The target is a bacterial protein containing a DUF2442 domain. Its binding site combines exposed β-strands, a neighbouring helical patch and several loops, including the tail at the C-terminus. The binder is an antibody Fv, made of a heavy and a light variable domain.

Target sequence: MIRRIQKFEALPELQLFVRFDDGKAVVYDVLDDVRDIPSYAPLETVPGLFAQVQLDQSRTCVFWNEDIDLPSDVIYDFGREVSDSTTSIES

Starting design: VH: QVQLQESGPGLVKPSETLSVTCTVSGGSISNLLDVWGWIRQPPGKGLEWIGSIYIFGVPWYNPSLKSRVTISVDTSKNQFSLKLSSVTAADTAVYYCARNEDDEDSLYGSAGDYYFQHWGQGTLVTVSS VL: DIQMTQSPSTLSASVGDSVTITCRASQSILNYLAWYQQKPGKAPKLLIYKASSLESGVPSRFSGSGSGTEFTLTISSLQPDDFATYYCQQYFDFTLTFGQGTKLEIK

The two are predicted to dock like this:
């Protein structure tokens, strides 16, 4: 199964919003990866770097530079699913 | 077409909690990446950002106010709210709610846009003993 | 926090003039800068985002330029409606900060 990213955005406190082609949307906490992977430390320590996240051409990976990336299936499997809180019809 | 309107107490006593609510009306806009903010302006002075929140409930705050501020969303009422505790005369200001509307045309986003396109009219809250 | 400093604090000009307002950041903010117009008793109105992009519905006589630490808002051929206070705001980091404002007065 290929998990293609439709839309993504850097959030405060090293979180990443990601929506996939199948409509699933998650908030992924990158802090755990920063803690587990020493080469990821610049995401926390370099001002502005985290916000410069980019998507690869196949839409299967986000990256910040040659040393720091996250596969889409990791984000899909381990992100916390979120829903649109304004789509309710409870008026 | 989205419209924002602040409602607040007008007058608050020192040491109490200031509470302002922003009511959102017009259109069915449900973009998870819209950003909702609170900005204040003391009379005759400049603008100060207080904090922002995503509609899915992730807030962040001005560090100078963070210990006293809570921003929350009530989706059942189309409202988001500001609470500022332990107020002093320095907290007297016009309080604005505001919104950044995410660009739905982009299939690929990057860093969020944290400027504000739409503003409420503002509500004055005076802190006086 | 990233400090934003505007100059001048007050500017006098006549209808038809062109004016320039400057905003300086205490560190590089790339192009993450917005400009707002505010009239007395009214909320701010967004004019420019990403340093140079004109918000929809804003007249083309408004233009922004700059990157890094130095930014300008230029208003060509001033109209009566343009006499207001102008603010810059950075959004490079998550702690949003505004300049102190520039009041544009009719001469």
């Amino acid at each position: 199964m290929i998990r293609r990213i439709q839309k993504f955005e850097a959030l405060p406190e090293l979180q990443l919003f990601v929506r996939f082609d199948d409509g699933k949307a998650v908030v992924y906490d990158v802090l755990d990866d920063v803690r587990d992977i020493p080469s990821y430390a610049p995401l926390e320590t370099v001002p502005g770097l985290f916000a410069q996240v980019q998507l690869d051409q196949s839409r299967t990976c986000v990256f910040w530079n040659e040393d720091i990336d996250l596969p889409s299936d990791v984000i899909y499997d381990f992100g916390r699913e979120v829903s649109d809180s304004t789509t309710s019809i409870e008026s | 077409q989205v419209q924002l309107q602040e409602s607040g107490p007008g007058l608050v006593k020192p040491s109490e909690t200031l509470s302002v609510t922003c009511t959102v009306s017009g259109g069915s806009i449900s973009n998870l990446l819209d950003v909702w903010g609170w900005i204040r302006q003391p009379p005759g002075k400049g603008l100060e950002w207080i904090g922002s929140i995503y509609i899915f409930g992730v807030p962040w705050y001005n560090p100078s106010l963070k210990s006293r501020v809570t921003i929350s969303v009530d989706t059942s009422k189309n409202q988001f709210s500001l609470k500022l505790s332990s107020v002093t005369a320095a907290d007297t200001a016009v309080y604005y709610c505001a919104r950044n509307e995410d660009d739905e045309d982009s299939l690929y986003g990057s860093a969020g846009d944290y400027y504000f396109q739409h503003w409420g009219q503002g509500t004055l809250v005076t802190v006086s003993s | 926090d990233i400090q934003m400093t505007q100059s001048p604090s007050t500017l006098s000009a006549s209808v038809g003039d062109s004016v320039t307002i400057t905003c300086r950041a205490s560190q590089s903010i790339l192009n993450y800068l917005a400009w707002y117009q505010q009239k007395p008793g009214k909320a701010p109105k967004l004019l420019i985002y990403k340093a140079s992009s004109l918000e929809s519905g804003v007249p083309s006589r408004f233009s922004g330029s700059g990157s890094g630490t130095e930014f300008t808002l230029t208003i060509s051929s001033l109209q009566p409606d343009d006499f207001a206070t102008y603010y810059c705001q950075q959004y490079f980091d998550f702690t949003l900060t505004f300049g102190q404002g520039t009041k544009l007065e009719i001469k």

Nothing here is measured in a laboratory: every structure is modelled, and every effect is judged by computation. Residues are numbered sequentially along each chain, not by an antibody scheme. Binder residues are labelled heavy or light, and all others belong to the target. Each step is compared with the parent, the best design so far.

## Step 1: heavy I55V

The heavy I55V variant is predicted to bind the target about as well as the parent. In CDR-H2, the isoleucine only grazes Ser85 and Thr86. With valine, backbone hydrogen bonds form to Ser85, but they bring no evident benefit, and the substitution is not kept.

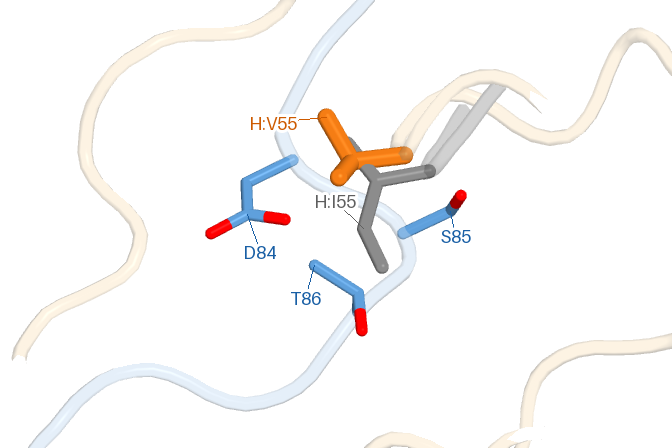
Heavy I55V beside Asp84, Ser85 and Thr86, with the old side chain gray, the new one orange and target residues blue. Throughout, dashed lines are the polar contacts of just the one model drawn; only those that persist from model to model count as bonds in the text.

## Step 2: heavy Y108V, heavy Y114F, light S53T

If heavy Y108V, heavy Y114F and light S53T are made, the binder is predicted to bind equally well. In CDR-H3, heavy Val108 gives up the tyrosine's packing against Leu55 and Arg59 and just brushes Phe8. Heavy Phe114 lacks the hydroxyl and loses a hydrogen bond to the Ala10 backbone. Light position 53 makes no lasting contact either way. The parent stands.

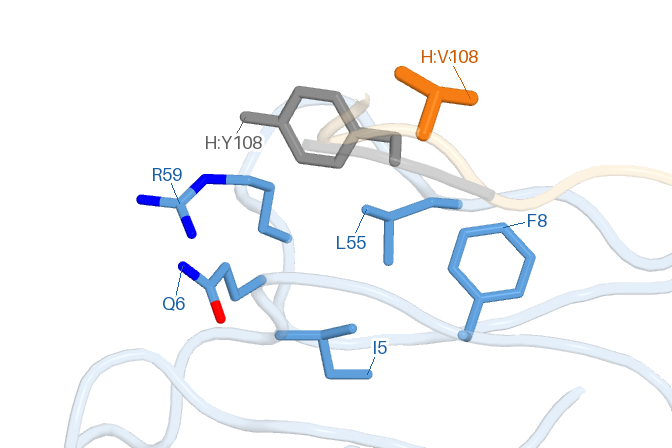
Heavy Y108V with Phe8, Leu55 and Arg59.

## Step 3: heavy Y108S

Swapping in heavy Y108S is expected to leave an equally good binder. The serine lies against Phe8 instead of Leu55 and Arg59. This suggests that the large ring is dispensable, though the parent is retained.

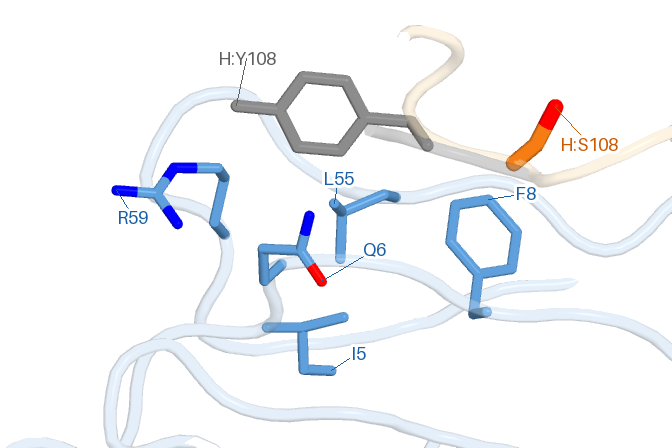
Heavy Y108S with Phe8, Leu55 and Arg59.

## Step 4: heavy Y108A

The heavy Y108A variant is predicted to bind about as avidly as the parent. Alanine also meets Phe8, and heavy Gly109 gains a main-chain hydrogen bond with that residue. The new contacts may simply offset the lost ones, and the parent is unchanged.

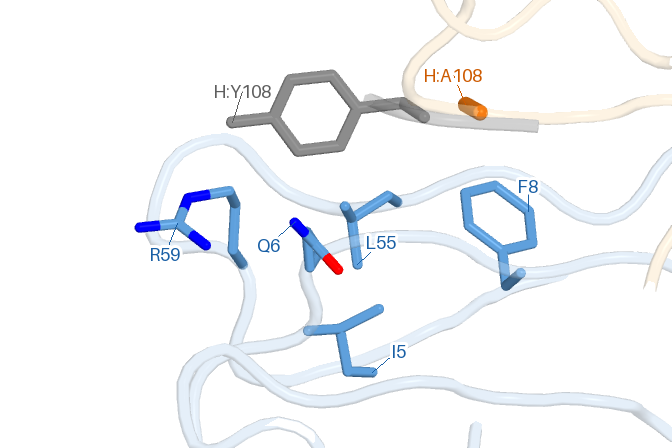
Heavy Y108A with Phe8, Leu55 and Arg59.

## Step 5: heavy Y54S, L107S, Y108R

If heavy Y54S, L107S and Y108R are made, predicted binding is far worse. In the parent, heavy Tyr54 of CDR-H2 hydrogen-bonds to Glu9 and rests on Leu11, while heavy Leu107 pairs its backbone with Lys7. The variant cannot be placed reliably on the target, and the loss cannot be assigned to any one substitution.

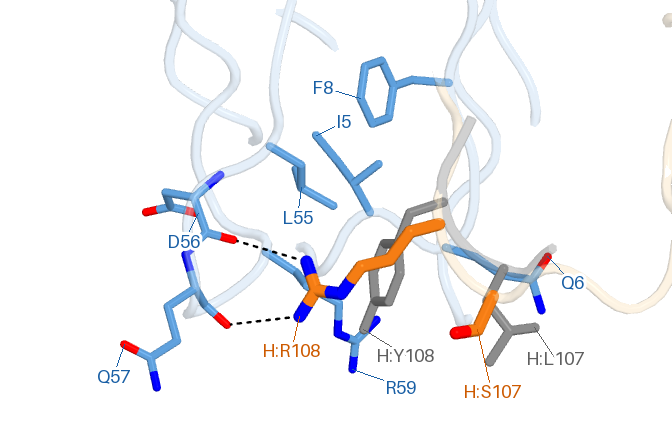
Heavy Y108R and L107S near Phe8, Leu55 and Arg59.

## Step 6: heavy V35I, I55V, Y108V

Swapping in heavy V35I, I55V and Y108V is expected to give a stronger binder. Heavy Val108 now lies along Lys7, Phe8 and Glu9, and heavy Leu107 takes over the contact with Leu55. Heavy Val55 skims Thr87, and heavy Ile35 in CDR-H1 has no stable contact. A closer fit of CDR-H3 to the strand may explain the gain, but both valines appeared earlier without benefit, so credit belongs to the combination. This becomes the parent.

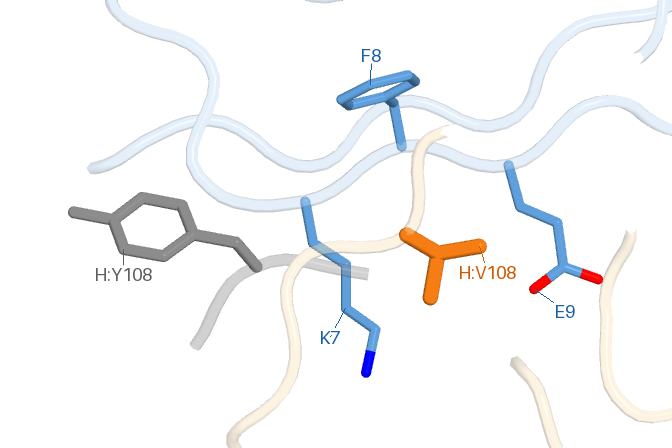
Heavy Y108V with Lys7, Phe8 and Glu9, the old binder superimposed on the new pose.

## Step 7: heavy L33K

The heavy L33K variant is predicted to bind far less avidly than the parent. In CDR-H1, the leucine nestles against Lys7, Glu9 and Phe17; with lysine, no dependable pose emerges. Although Glu9 offers an opposite charge, the site probably needs a nonpolar group against Phe17, and Lys7 may repel a second amine.

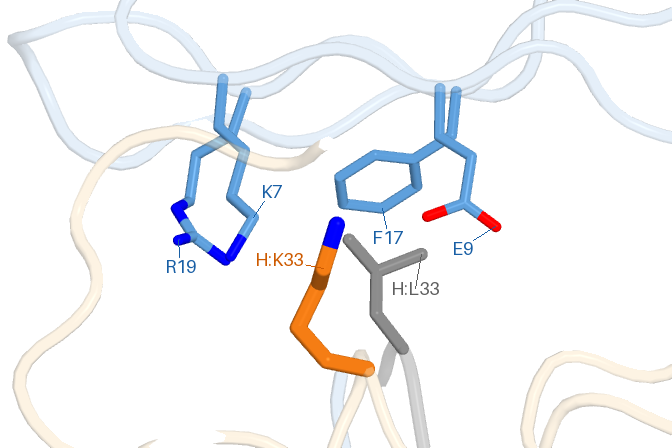
Heavy L33K, superimposed on the earlier pose, with Lys7, Glu9, Phe17 and Arg19.

## Step 8: heavy S30A, S106R, G109D

If heavy S30A, S106R and G109D are made, the binder is predicted to bind worse. Heavy Ala30 loosens a contact with Asp84, heavy Arg106 loses the backbone hydrogen bond to Lys7, and heavy Asp109 hardly reaches Phe8. Packing against Leu55 and Glu9 by neighbouring residues also goes. The new charges may unsettle CDR-H3, but their effects are not separated.

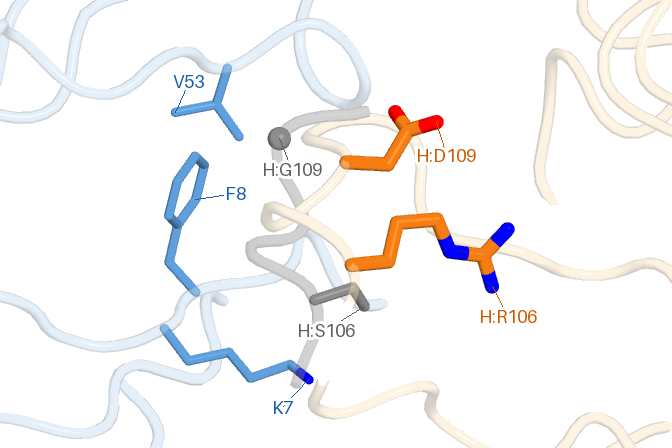
Heavy G109D and S106R with Lys7, Phe8 and Val53.

## Step 9: heavy Y54K, L107T, G109W

Swapping in heavy Y54K, L107T and G109W is expected to leave a weaker binder. Heavy Lys54 forms a salt bridge with Glu9 and still meets Leu11. However, heavy Thr107 loses the leucine's packing against Phe8 and Leu55, and heavy Trp109 makes little contact despite its size. Contacts with Pro12, Glu13 and Asp84 are lost elsewhere. The new salt bridge does not rescue this combination.

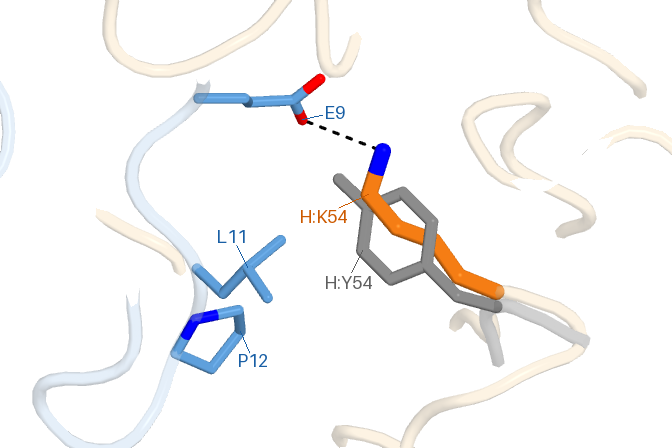
Heavy Y54K with Glu9, Leu11 and Pro12.

## Step 10: heavy Y54L

The heavy Y54L variant is predicted to bind less avidly than the parent. Leucine keeps the contact with Leu11 but cannot hydrogen-bond to Glu9, and the binder shifts, losing contacts with Lys7, Pro12 and Asp84. Tyrosine seems to suit this position because it offers both a ring for packing and a hydroxyl for the carboxylate.

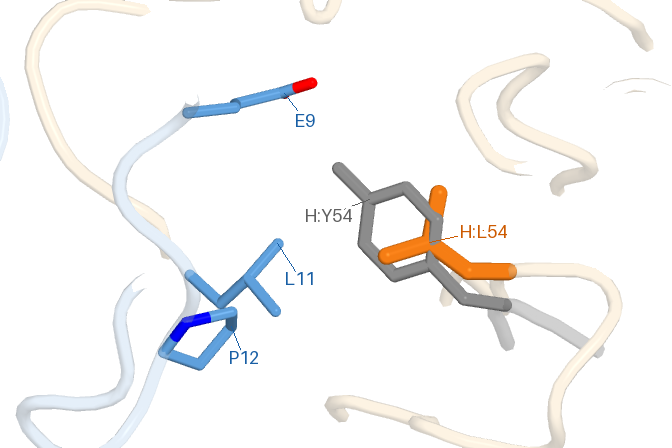
Heavy Y54L with Glu9, Leu11 and Pro12.

## Step 11: heavy D103E

If heavy D103E is made, predicted binding is worse. This CDR-H3 residue keeps its charge and its backbone hydrogen bond to Lys7, but heavy Ser106 loses its own bond to Lys7, and heavy Phe56 leaves Val82. The extra methylene may disturb the shape of the loop.

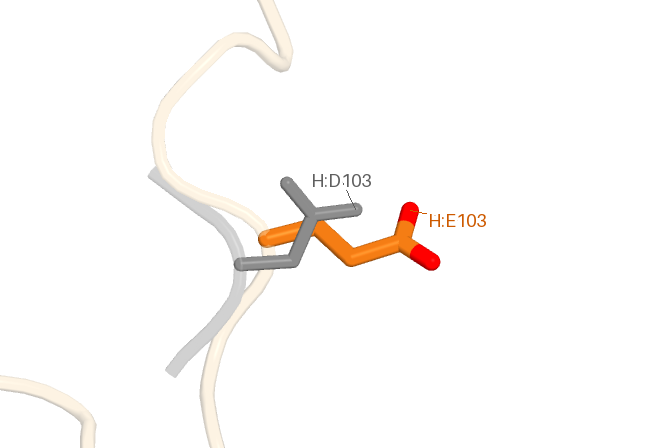
Heavy D103E, with no target residue near enough to be drawn.

## Step 12: heavy G57R

Swapping in heavy G57R is expected to weaken binding. Neither residue holds a contact with the target, yet the pose moves and packing against Pro12, Val82 and Asp84 is lost. Glycine may allow a backbone conformation in CDR-H2 that arginine adopts less easily.

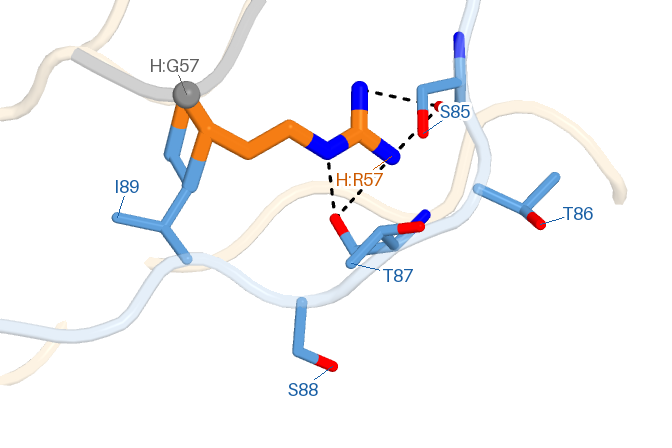
Heavy G57R beside the target's tail, from Ser85 to Ile89.

## Step 13: heavy S110E

The heavy S110E variant is expected to bind less avidly than the parent. Both side chains only brush Ala51, and heavy Val108 loses its contact with Glu9. The added charge finds no partner, though the contacts explain little more.

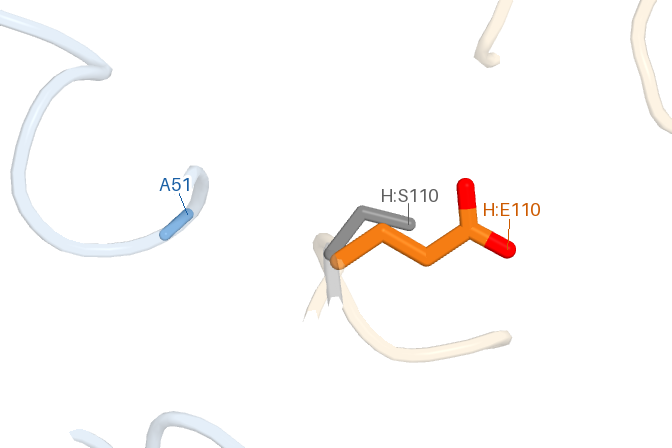
Heavy S110E near Ala51.

## Step 14: heavy P59T

If heavy P59T is made, the binder is predicted to bind better. The CDR-H2 proline rests against the target's Ser91, whereas threonine makes no lasting contact. Elsewhere, light Phe92 gains packing against Pro47, and heavy Asp102 no longer sits close to the like charge of Glu9. The benefit is probably indirect, perhaps from lifting proline's restraint on the backbone. This variant is the new parent.

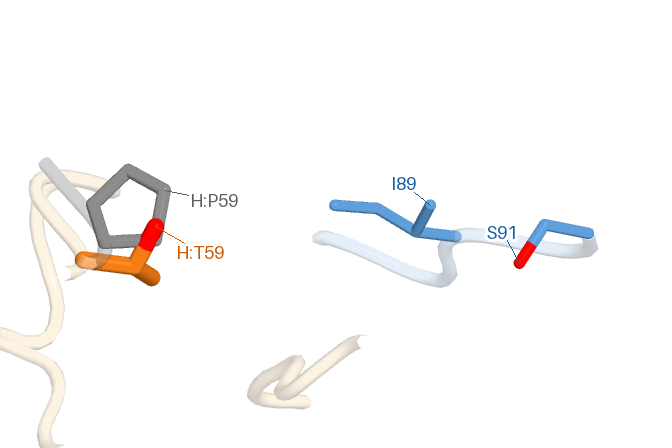
Heavy P59T with the target's Ile89 and Ser91.

## Step 15: light Y91S

Swapping in light Y91S is expected to give a stronger binder. This CDR-L3 position has no stable target contact before or after. However, heavy Leu107 gains a main-chain hydrogen bond with Phe8, and heavy Tyr54 packs against Glu9. Removing the ring may give CDR-H3 room to settle on the strand. The gain comes even though heavy Tyr114 loses its bond to Ala10 and heavy Asp102 approaches Glu9 again. The substitution is carried forward.

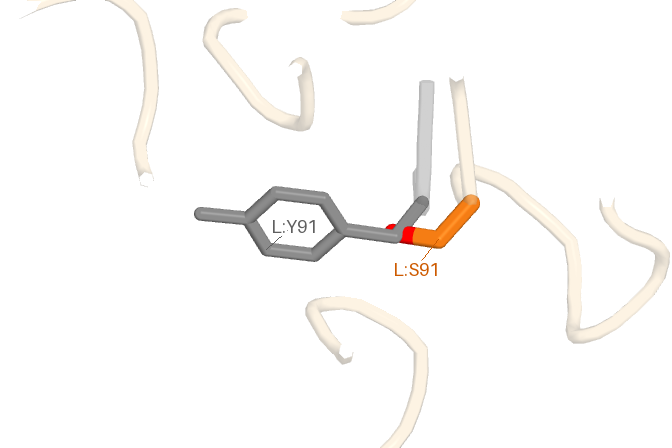
Light Y91S, with no target residue within drawing range.

## Step 16: heavy F56W

The heavy F56W variant is predicted to bind far less avidly than the parent. The CDR-H2 phenylalanine fits among Leu11, Phe17, Val27 and Val82. Tryptophan loses Val27, while heavy Ser30 and Leu32 come away from the tail at Ser83 and Asp84. The larger ring appears too bulky for this hydrophobic patch.

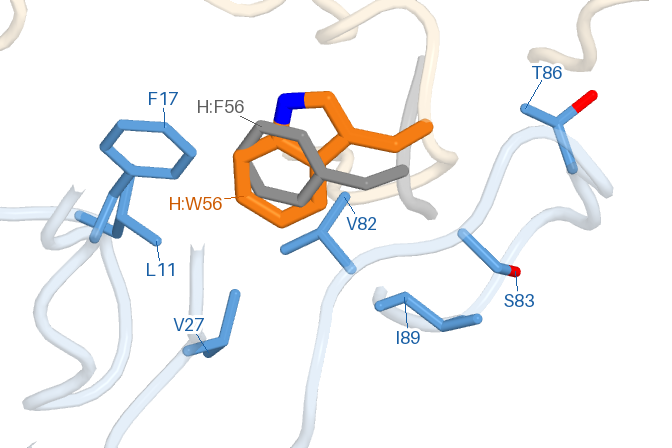
Heavy F56W with Leu11, Phe17, Val27 and Val82.

## Step 17: heavy T59V

If heavy T59V is made, the binder is predicted to bind equally well. Valine adds packing against the target's Glu90 and Ser91, while heavy Ala111 loses a backbone hydrogen bond to Glu9. Either β-branched residue serves, so the hydroxyl seems unimportant. Threonine stays.

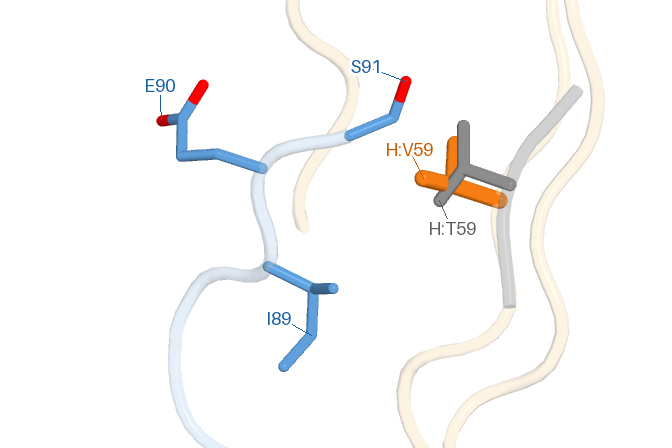
Heavy T59V with the target's Ile89, Glu90 and Ser91.

## Step 18: heavy I35H, heavy G109I, light F92S

Swapping in heavy I35H, heavy G109I and light F92S is expected to leave a weaker binder. Heavy Ile109 packs against Lys7 and Glu9 but lacks the glycine's main-chain bond with Phe8. Light Ser92 gives up the ring's packing against Pro47 and Gly48, and heavy His35 loses a faint contact with Glu9. The pose shifts, and heavy Leu107 leaves Phe8 and Leu55. Any of the three substitutions could contribute.

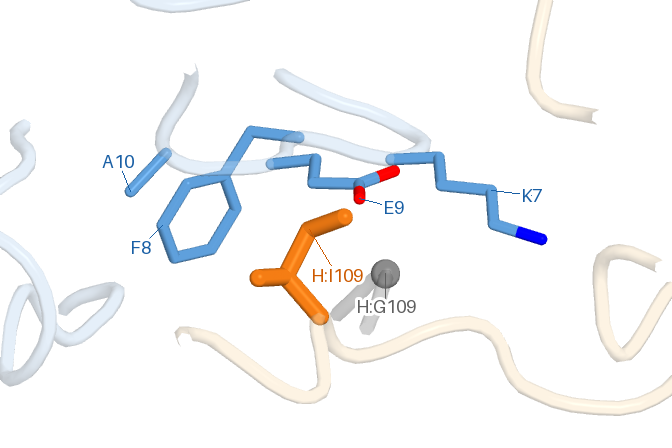
Heavy G109I with Lys7, Phe8, Glu9 and Ala10.

## The resulting design

The best design comes from step 15 and carries heavy V35I, I55V, P59T and Y108V with light Y91S. Its interface is modelled with confidence, and it is predicted to bind far better than the starting design.

Final design: VH: QVQLQESGPGLVKPSETLSVTCTVSGGSISNLLDIWGWIRQPPGKGLEWIGSIYVFGVTWYNPSLKSRVTISVDTSKNQFSLKLSSVTAADTAVYYCARNEDDEDSLVGSAGDYYFQHWGQGTLVTVSS VL: DIQMTQSPSTLSASVGDSVTITCRASQSILNYLAWYQQKPGKAPKLLIYKASSLESGVPSRFSGSGSGTEFTLTISSLQPDDFATYYCQQSFDFTLTFGQGTKLEIK

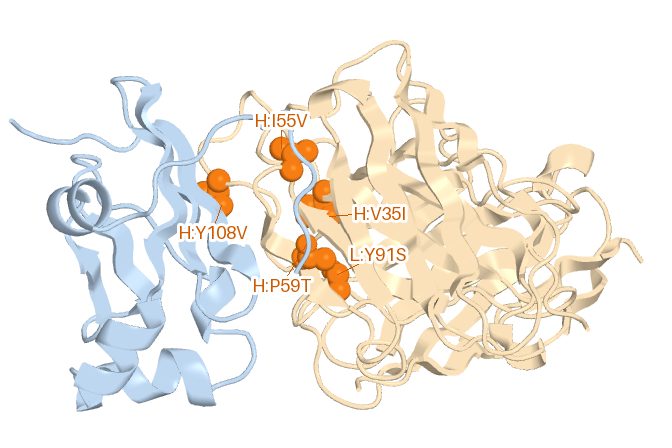
The final complex, with the target pale blue, the binder pale orange and the substituted side chains as orange spheres.

## What the target wants

The predictions favor a CDR-H3 that follows Lys7, Phe8 and Glu9 through backbone hydrogen bonds, with a salt bridge from heavy Asp102 to Lys7. The best model has aspartate at heavy 103, leucine at 107 and small residues at 106, 109 and 110, while heavy 108 needs no ring. Alongside, the predictions favor a nonpolar leucine at heavy 33 against Phe17, tyrosine at heavy 54 spanning Glu9 and Leu11, and phenylalanine at heavy 56 in the hydrophobic patch. Heavy Trp60 and light Phe94 cover Pro12, and light Phe92 covers Pro47 and Gly48.

Away from direct contact, they favor glycine at heavy 57, threonine or valine over proline at heavy 59, and serine over tyrosine at light 91. They argue most strongly against lysine at heavy 33 and tryptophan at heavy 56, and also against glutamate at heavy 103 or 110. Every combination that replaced heavy Leu107 or Gly109 fared worse, so both are best retained, although neither was tested alone.